# Designing a minibinder for an acidic, aromatic protein surface

How can a small protein hold a surface that mixes carboxylates, aromatic rings and exposed backbone? Each asks for different chemistry: counter-charges, nonpolar cover, or well-aligned hydrogen bonds. Such was the site on this target, a secreted protein from Rhodobacterales. Nothing was measured here; all structures and effects came from structure prediction.

Target sequence: MAFQFGRFMAVALVGGLLAGCEATPTTGGGMVSDGLNRNVLIQNRSGTTIYRFYGSNVGTNSWEEDILGANVLPNGQSIMIDFDDGTGYCDFDFKIEFIDGSTVEDYGIDVCAIGTYTVYP

Starting 87-residue minibinder: QIEIRIDKPVLSDEELERIVEEAEANDEEVVRLAFEFGETITEADGTRIMRELKRRARERLGNRVQIRAGDDWRARARRAAAAKAAQ

In silico complex, binder last:
Amino acid sequence: MAFQFGRFMAVALVGGLLAGCEATPTTGGGMVSDGLNRNVLIQNRSGTTIYRFYGSNVGTNSWEEDILGANVLPNGQSIMIDFDDGTGYCDFDFKIEFIDGSTVEDYGIDVCAIGTYTVYP
Amino acid sequence: QIEIRIDKPVLSDEELERIVEEAEANDEEVVRLAFEFGETITEADGTRIMRELKRRARERLGNRVQIRAGDDWRARARRAAAAKAAQ
């Protein structure tokens, strides 16, 4: 099958990139695997459309990218989010921007322990 | 909505407890806290305060306490830090 050839070519190229030119951190790279499930169902029951949703681990003090991307989360709908950012953190801070411009923040959410996070009015 | 201004990089246990007690004394189903930080408060210090405060509030009040922001205090703190670094 023609697709088998792409597998070999990818292996050959990876060797050069993994030579560690970028491998300066001893614990960085974020490939920590502890087997914990970081998937959380985000339920919007706020009465208003969620415009942006930011989640960042507690090892950082800055909001990162909006995890909804180009989408929004309408009232009454839910989305499954995988908070695994490769760092091994379980605790995350959330910032939620609603389409009316208001915001809610929440801190220290253990995404390894909860399965659902519900946004209320 | 309860508006709270924080002008110090570190709050004592008594100061943190007073904020939670004020929220607890509110009889609304959801208590909304709006925080404002003084101009000298770094993003790191403000974030540490918010994490500790929310931890205490969650232990006592569960999900009744919402933190609402009328402005983006983190963006102001980042701009102030960037301006200082450029001097």

In the starting model, the binder's helix 2 offered Arg51 to target Asp93, Lys54 and Arg58 to target Asp106, and Met50 to target Tyr107. Its strand 3 met target Glu105 through a backbone hydrogen bond. Each mutant was made from the running best and compared with it.

## The binder's loops

G38P was predicted to bind worse. Binder Gly38 had no steady target contact, and the mutant could not be placed on the target with confidence. Proline forbids many backbone angles open to glycine, so the loop may have been strained.

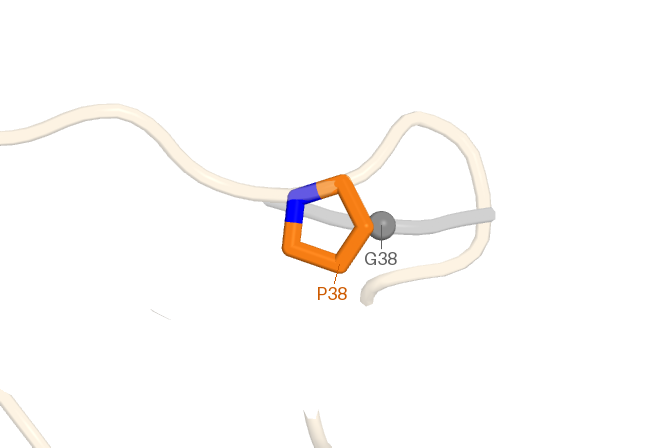
G38P, with no target residue near enough to draw; close-ups show the old side chain in gray, the new in orange and target residues in blue. Throughout, dashed lines are the polar contacts of just the one model drawn; a bond that most other predictions lack is treated as absent in the text.

With D72G, computed binding went down. Binder Asp72 had formed a salt bridge with target Lys95, and no reliable binding mode emerged without it. Glycine removed the charge and added flexibility, and either could have mattered.

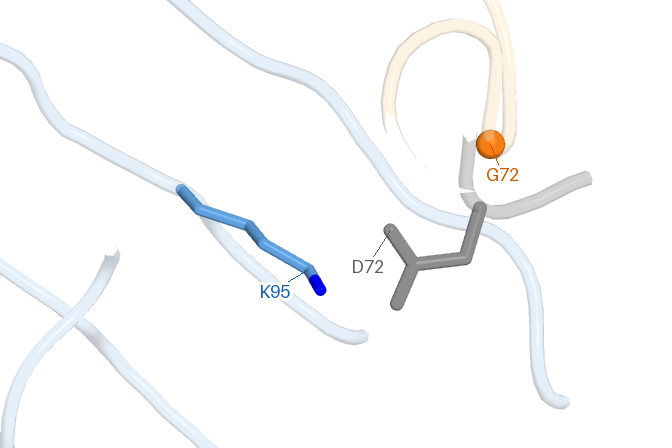
D72G beside target Lys95.

D7E/I41V was predicted to bind more weakly. Neither binder residue had touched the target consistently, yet the mutant's placement became uncertain. The contacts offered no explanation.

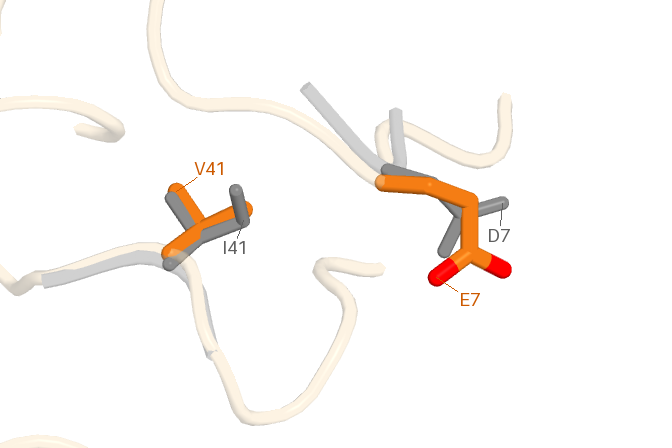
D7E/I41V overlaid on the earlier pose, with no target residue close enough to show.

## Helix 2 and the surface around target Tyr107

R51N/A69T sent computed binding sharply down. Binder Arg51 had paired with target Asp93, hydrogen-bonded to the backbone of Val58 and Thr60, and lain against Val58 and Tyr107. Binder Ala69 had only grazed target Thr103 and Glu105. The mutant had no dependable pose. Short, neutral asparagine could hardly replace arginine's network, although threonine may also have contributed.

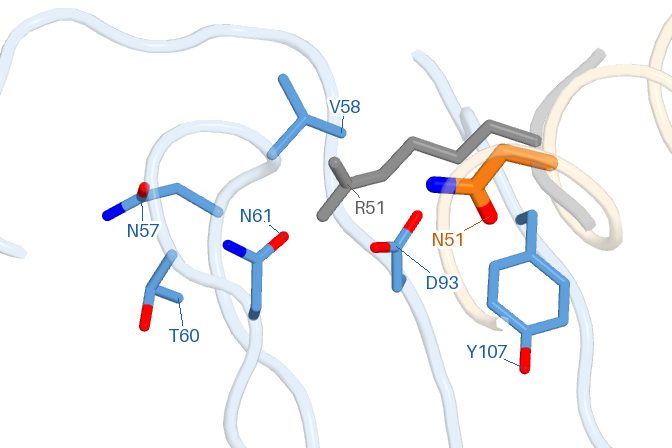
R51N overlaid on the earlier pose, among target Val58, Thr60, Asn61, Asp93 and Tyr107.

K54R was predicted to bind far worse. Binder Lys54 had formed a salt bridge with target Asp106 while resting on Tyr107. Arginine kept the charge but gave no credible complex, suggesting that its broad guanidinium group fitted poorly where lysine's compact tip had served.

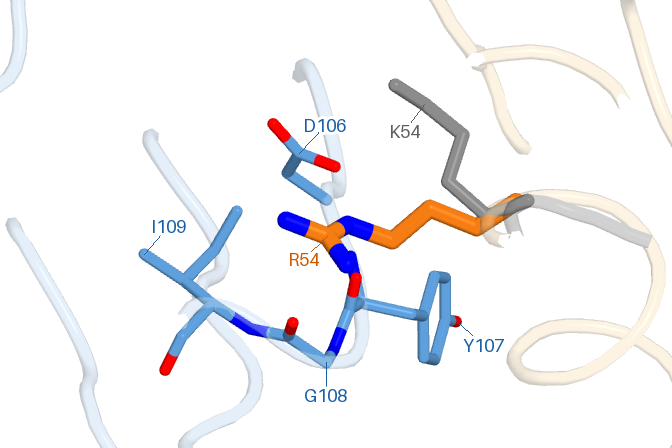
K54R overlaid on the earlier pose, near target Asp106, Tyr107 and Gly108.

I19M/T47I was predicted to bind far more tightly and became the running best. Binder position 19 made no steady contact before or after. Binder Thr47 had merely brushed target Asn61 and Asp93, whereas Ile47 packed against Asn61 and Tyr107. Its larger nonpolar surface plausibly covered the ring better, though neither substitution was tested alone.

The binder also shifted. Its Val30 reached target Tyr120, and its Lys54 gained contacts with target Gly108 and the Tyr107 backbone. Binder Glu43 left target Asn61, and binder Arg58 left target Asp106 and Tyr107.

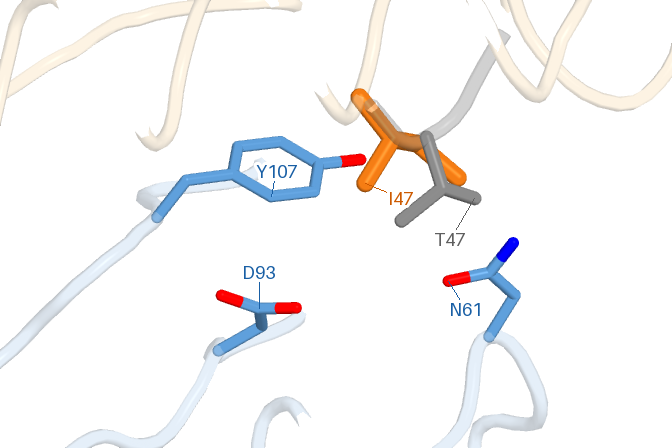
T47I with target Asn61, Asp93 and Tyr107.

## Helix 3, strand 3 and their neighbours

Computed binding went up with K84R, which joined the running best. Neither side chain at this position in the binder's helix 3 held a target contact, so the contacts left the gain unexplained.

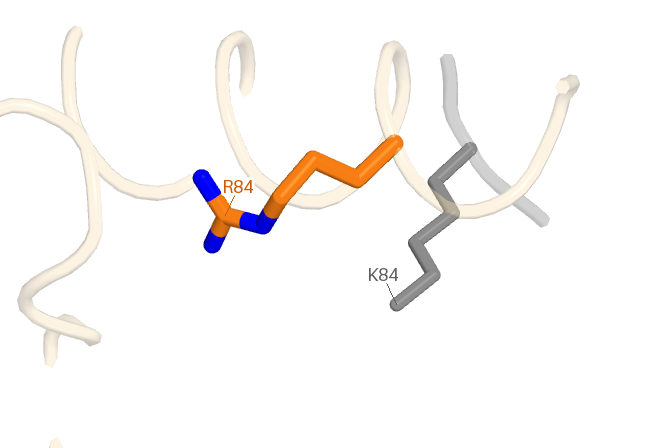
K84R, with the old binder overlaid on the new pose and no target residue within drawing range.

I67V was predicted to bind much more weakly. In strand 3, binder Ile67 had packed against target Asp106 and Tyr107. Valine kept a backbone hydrogen bond to Asp106 and added one to Tyr107, but lost the packing. Binder Arg58 also lost contact with target Asp110, and binder Gln66 with target Tyr117 and Tyr120. One carbon fewer may have left too little bulk to seat the strand.

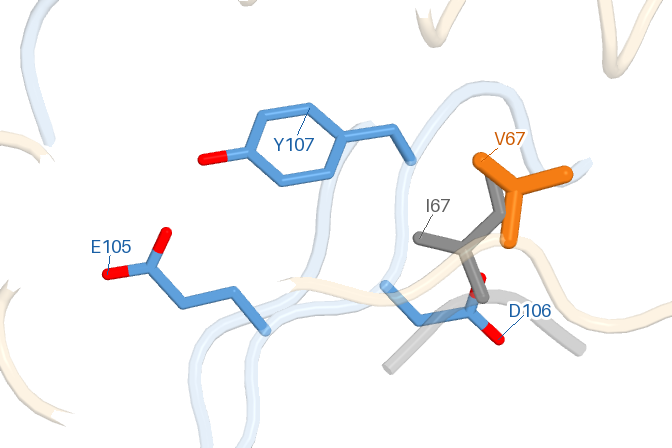
I67V against target Glu105, Asp106 and Tyr107.

For M50F/R74L, computed binding fell steeply. Binder Met50 had covered target Tyr107, while binder Arg74 had hydrogen-bonded to the target's Asn61 backbone and lain on Trp63. No trustworthy pose remained. A rigid phenyl ring might have crowded the tyrosine, and leucine's side chain cannot donate a hydrogen bond; the two effects were inseparable.

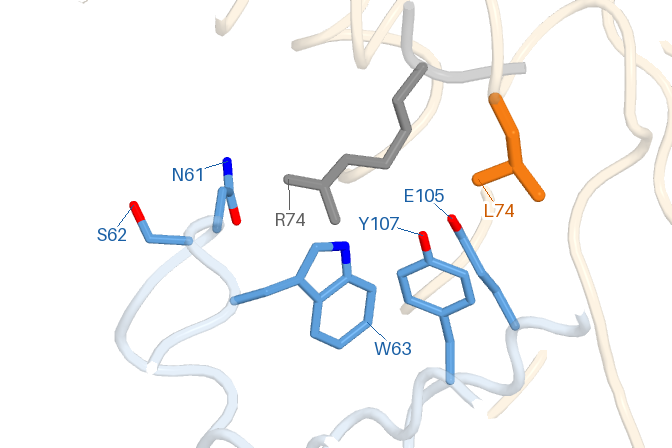
R74L overlaid on the earlier pose, near target Asn61, Ser62 and Trp63.

## The target's aspartates and strand edge

R51K/R68M was predicted to bind much worse. Binder Lys51 kept the salt bridge to target Asp93 and touched Tyr107, but lacked arginine's hydrogen bonds to Val58, Thr60 and Asn61. Binder Arg68 had rested on target Val104, whereas methionine only skimmed Glu105 and Pro121. The pose shifted, costing binder Ile47 and Lys54 some packing. Charge alone seemed insufficient at position 51, with the caveat that position 68 changed too.

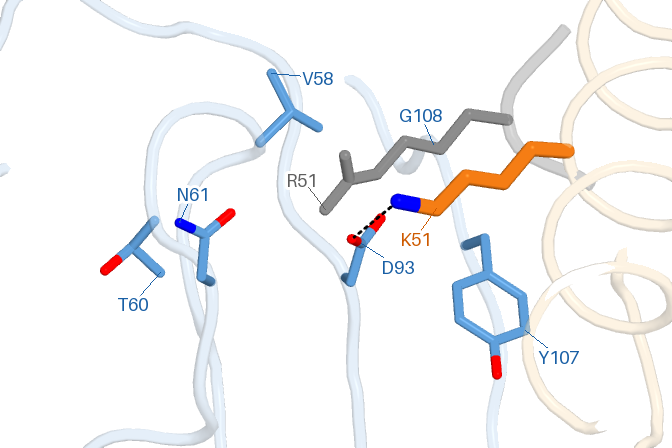
R51K among target Val58, Thr60, Asn61, Asp93 and Tyr107.

R58H drove computed binding far down. In the running best, binder Arg58 had paired with target Asp91, hydrogen-bonded to the Gly108 backbone and packed on Asp110. Histidine held none of these contacts, perhaps because its rigid, mostly neutral ring could not present a donor suitably.

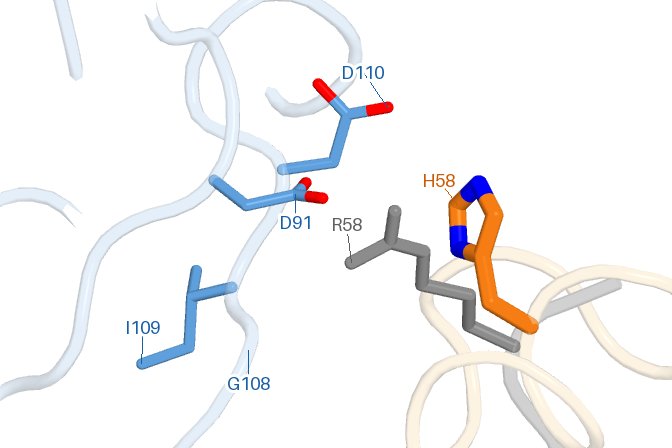
R58H near target Asp91, Gly108 and Asp110.

Computed binding also dropped heavily with I47A/R68Y. Binder Ile47 had covered target Asn61 and Tyr107, and binder Arg68 had lain on target Val104. The mutant's position was unresolved. Alanine probably left a gap, while tyrosine may have been an awkward substitute for a flexible chain.

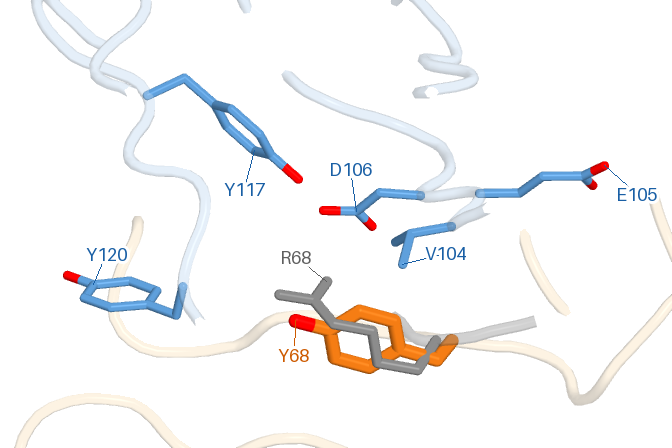
R68Y overlaid on the earlier pose, near target Val104, Glu105, Tyr117 and Tyr120.

R58N/I67L was predicted to bind better and was carried forward. Binder Asn58 gave up target Asp91 and Asp110 but, unlike histidine, kept the hydrogen bond to the Gly108 backbone. Binder Leu67 lost contact with target Tyr107 yet kept its backbone hydrogen bond to Asp106 and, unlike valine, its packing there. Binder Arg32 and Arg51 gained packing on target Tyr120 and Tyr107, respectively. Neither substitution could be credited alone, but the salt bridge at position 58 appeared dispensable in this combination.

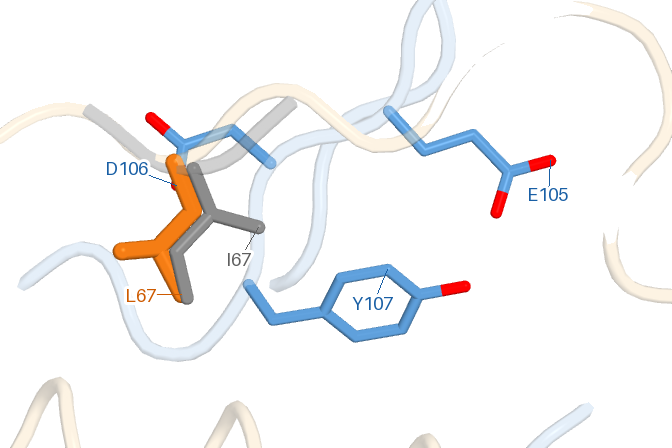
I67L beside target Glu105, Asp106 and Tyr107.

## The strand pairing and its flanks

R74I was predicted to bind far more weakly. Binder Arg74 had hydrogen-bonded to the backbone of target Asn61. The mutant adopted a different pose, with Ile74 against target Ile99 and Asp100. As with leucine earlier, a nonpolar side chain may have removed a tether that oriented the binder.

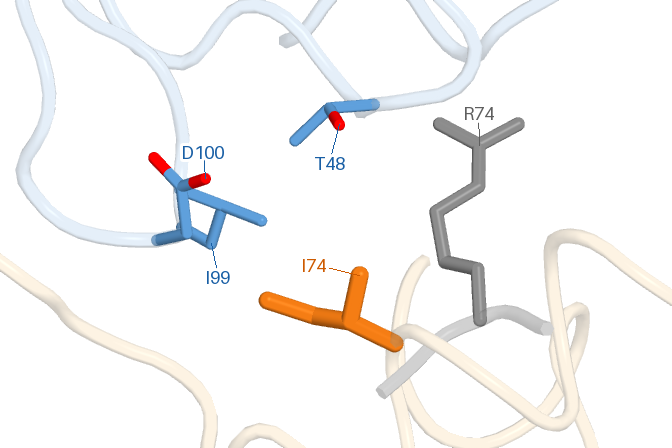
R74I with target Thr48, Ile99 and Asp100, the old binder overlaid on the new pose.

R68W/A69P brought computed binding down a long way. Binder Trp68 still packed on target Val104. Binder Pro69 touched target Glu105 and Tyr107 but lost alanine's backbone hydrogen bond with Glu105. Binder Arg32 and Leu67 also lost packing. Proline has no backbone NH, so disrupted strand pairing was a likely contributor.

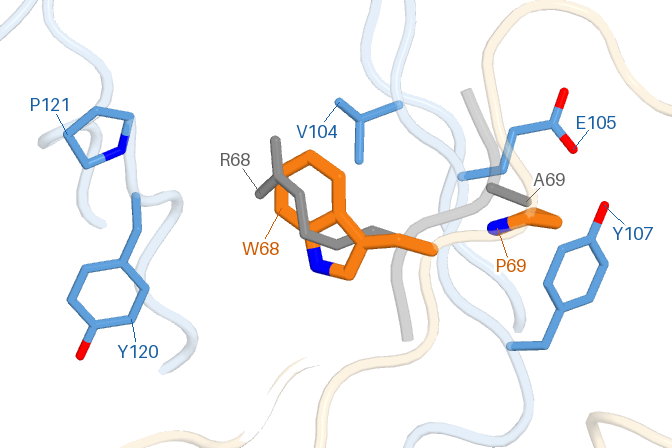
R68W/A69P near target Val104, Glu105 and Tyr107.

R51E/R68A was predicted to bind far worse. The binder gave up both the Arg51 network and Arg68's cover of target Val104, and no convincing pose was found. A glutamate facing target Asp93 would be expected to repel it, although alanine's share of the loss was unknown.

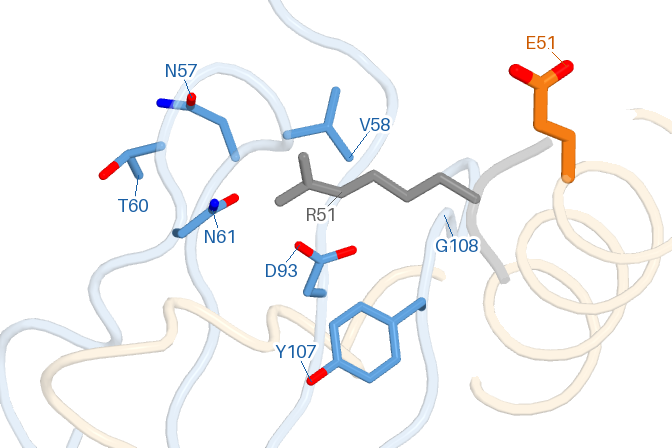
R51E overlaid on the earlier pose, among target Val58, Thr60, Asn61 and Asp93.

With R32K/A69E, computed binding went down substantially. In strand 2, binder Lys32 kept the hydrogen bond to the target's Pro121 backbone but lost arginine's packing on Tyr120. Binder Glu69 lost the backbone pairing with target Glu105 and brought a like charge close to it. Binder Asn63, Gln66 and Leu67 each lost a packing contact too. Repulsion may have loosened the strand, adding to any cost of the lysine.

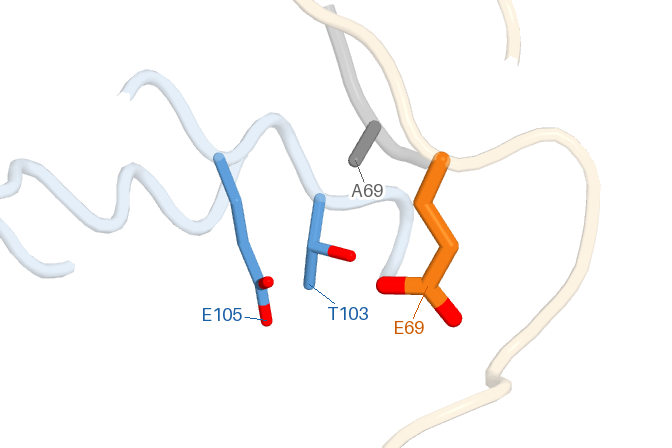
A69E beside target Thr103 and Glu105.

L67K/W73V was predicted to bind much more weakly. Binder Leu67 had packed on target Asp106 and bonded to it through the backbone, while binder Trp73 had hydrogen-bonded to target Glu105. The mutant could not be reliably placed. Valine lacked the indole donor, and lysine may have suited a packing position poorly despite the nearby acids.

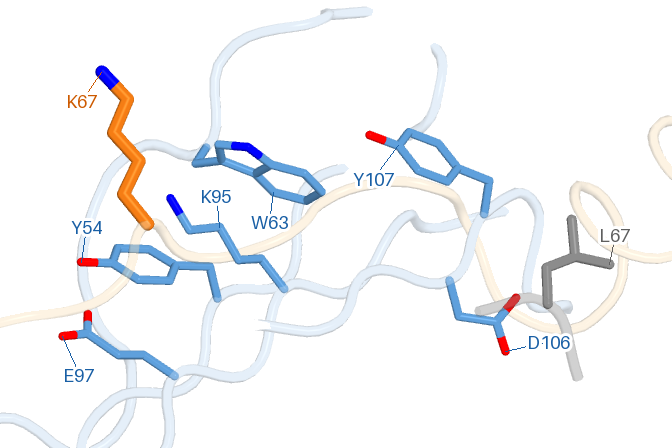
L67K overlaid on the earlier pose, near target Trp63, Lys95, Asp106 and Tyr107.

## The whole interface

The best design overall carried I19M/T47I/R58N/I67L/K84R. Its interface was modelled with confidence, and it was predicted to bind far better than the start.

Final sequence: QIEIRIDKPVLSDEELERMVEEAEANDEEVVRLAFEFGETITEADGIRIMRELKRRANERLGNRVQLRAGDDWRARARRAAAARAAQ

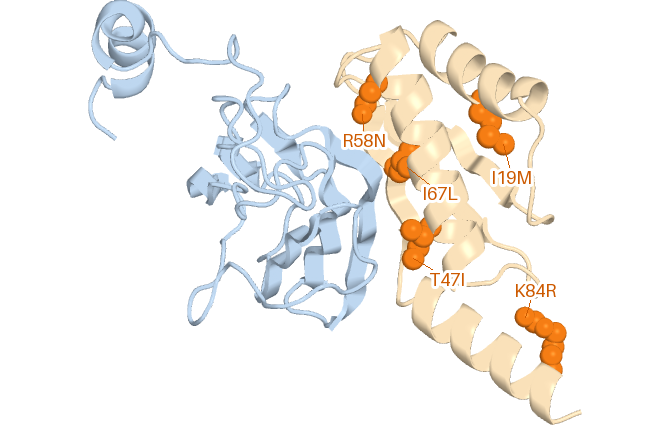
The final complex, with the target pale blue, the binder pale orange and the side chains that differ from the start as orange spheres.

The predictions favored nonpolar cover for target Tyr107, supplied by binder Ile47 and Met50, flanked by specific cations: Arg51 for target Asp93 and the nearby loop backbone, and Lys54 for target Asp106. They also favored hydrogen-bond donors at binder position 58 (asparagine, to target Gly108), 73 (tryptophan, to target Glu105) and 74 (arginine, to target Asn61).

Along strand 3, the preferred binder had leucine's bulk at 67, arginine over target Val104 at 68, and alanine at 69 pairing with the target's Glu105 backbone. Binder Val30, Arg32 and Gln66 covered target Tyr120. Many of these preferences rested on paired substitutions and remained tentative.

The predictions argued against acids facing target Asp93 or Glu105, proline in the paired strand, smaller side chains at binder positions 47 and 67, and nonpolar ones at 74. They also disfavored proline at binder position 38, glycine at 72, and treating lysine and arginine as interchangeable at the interface.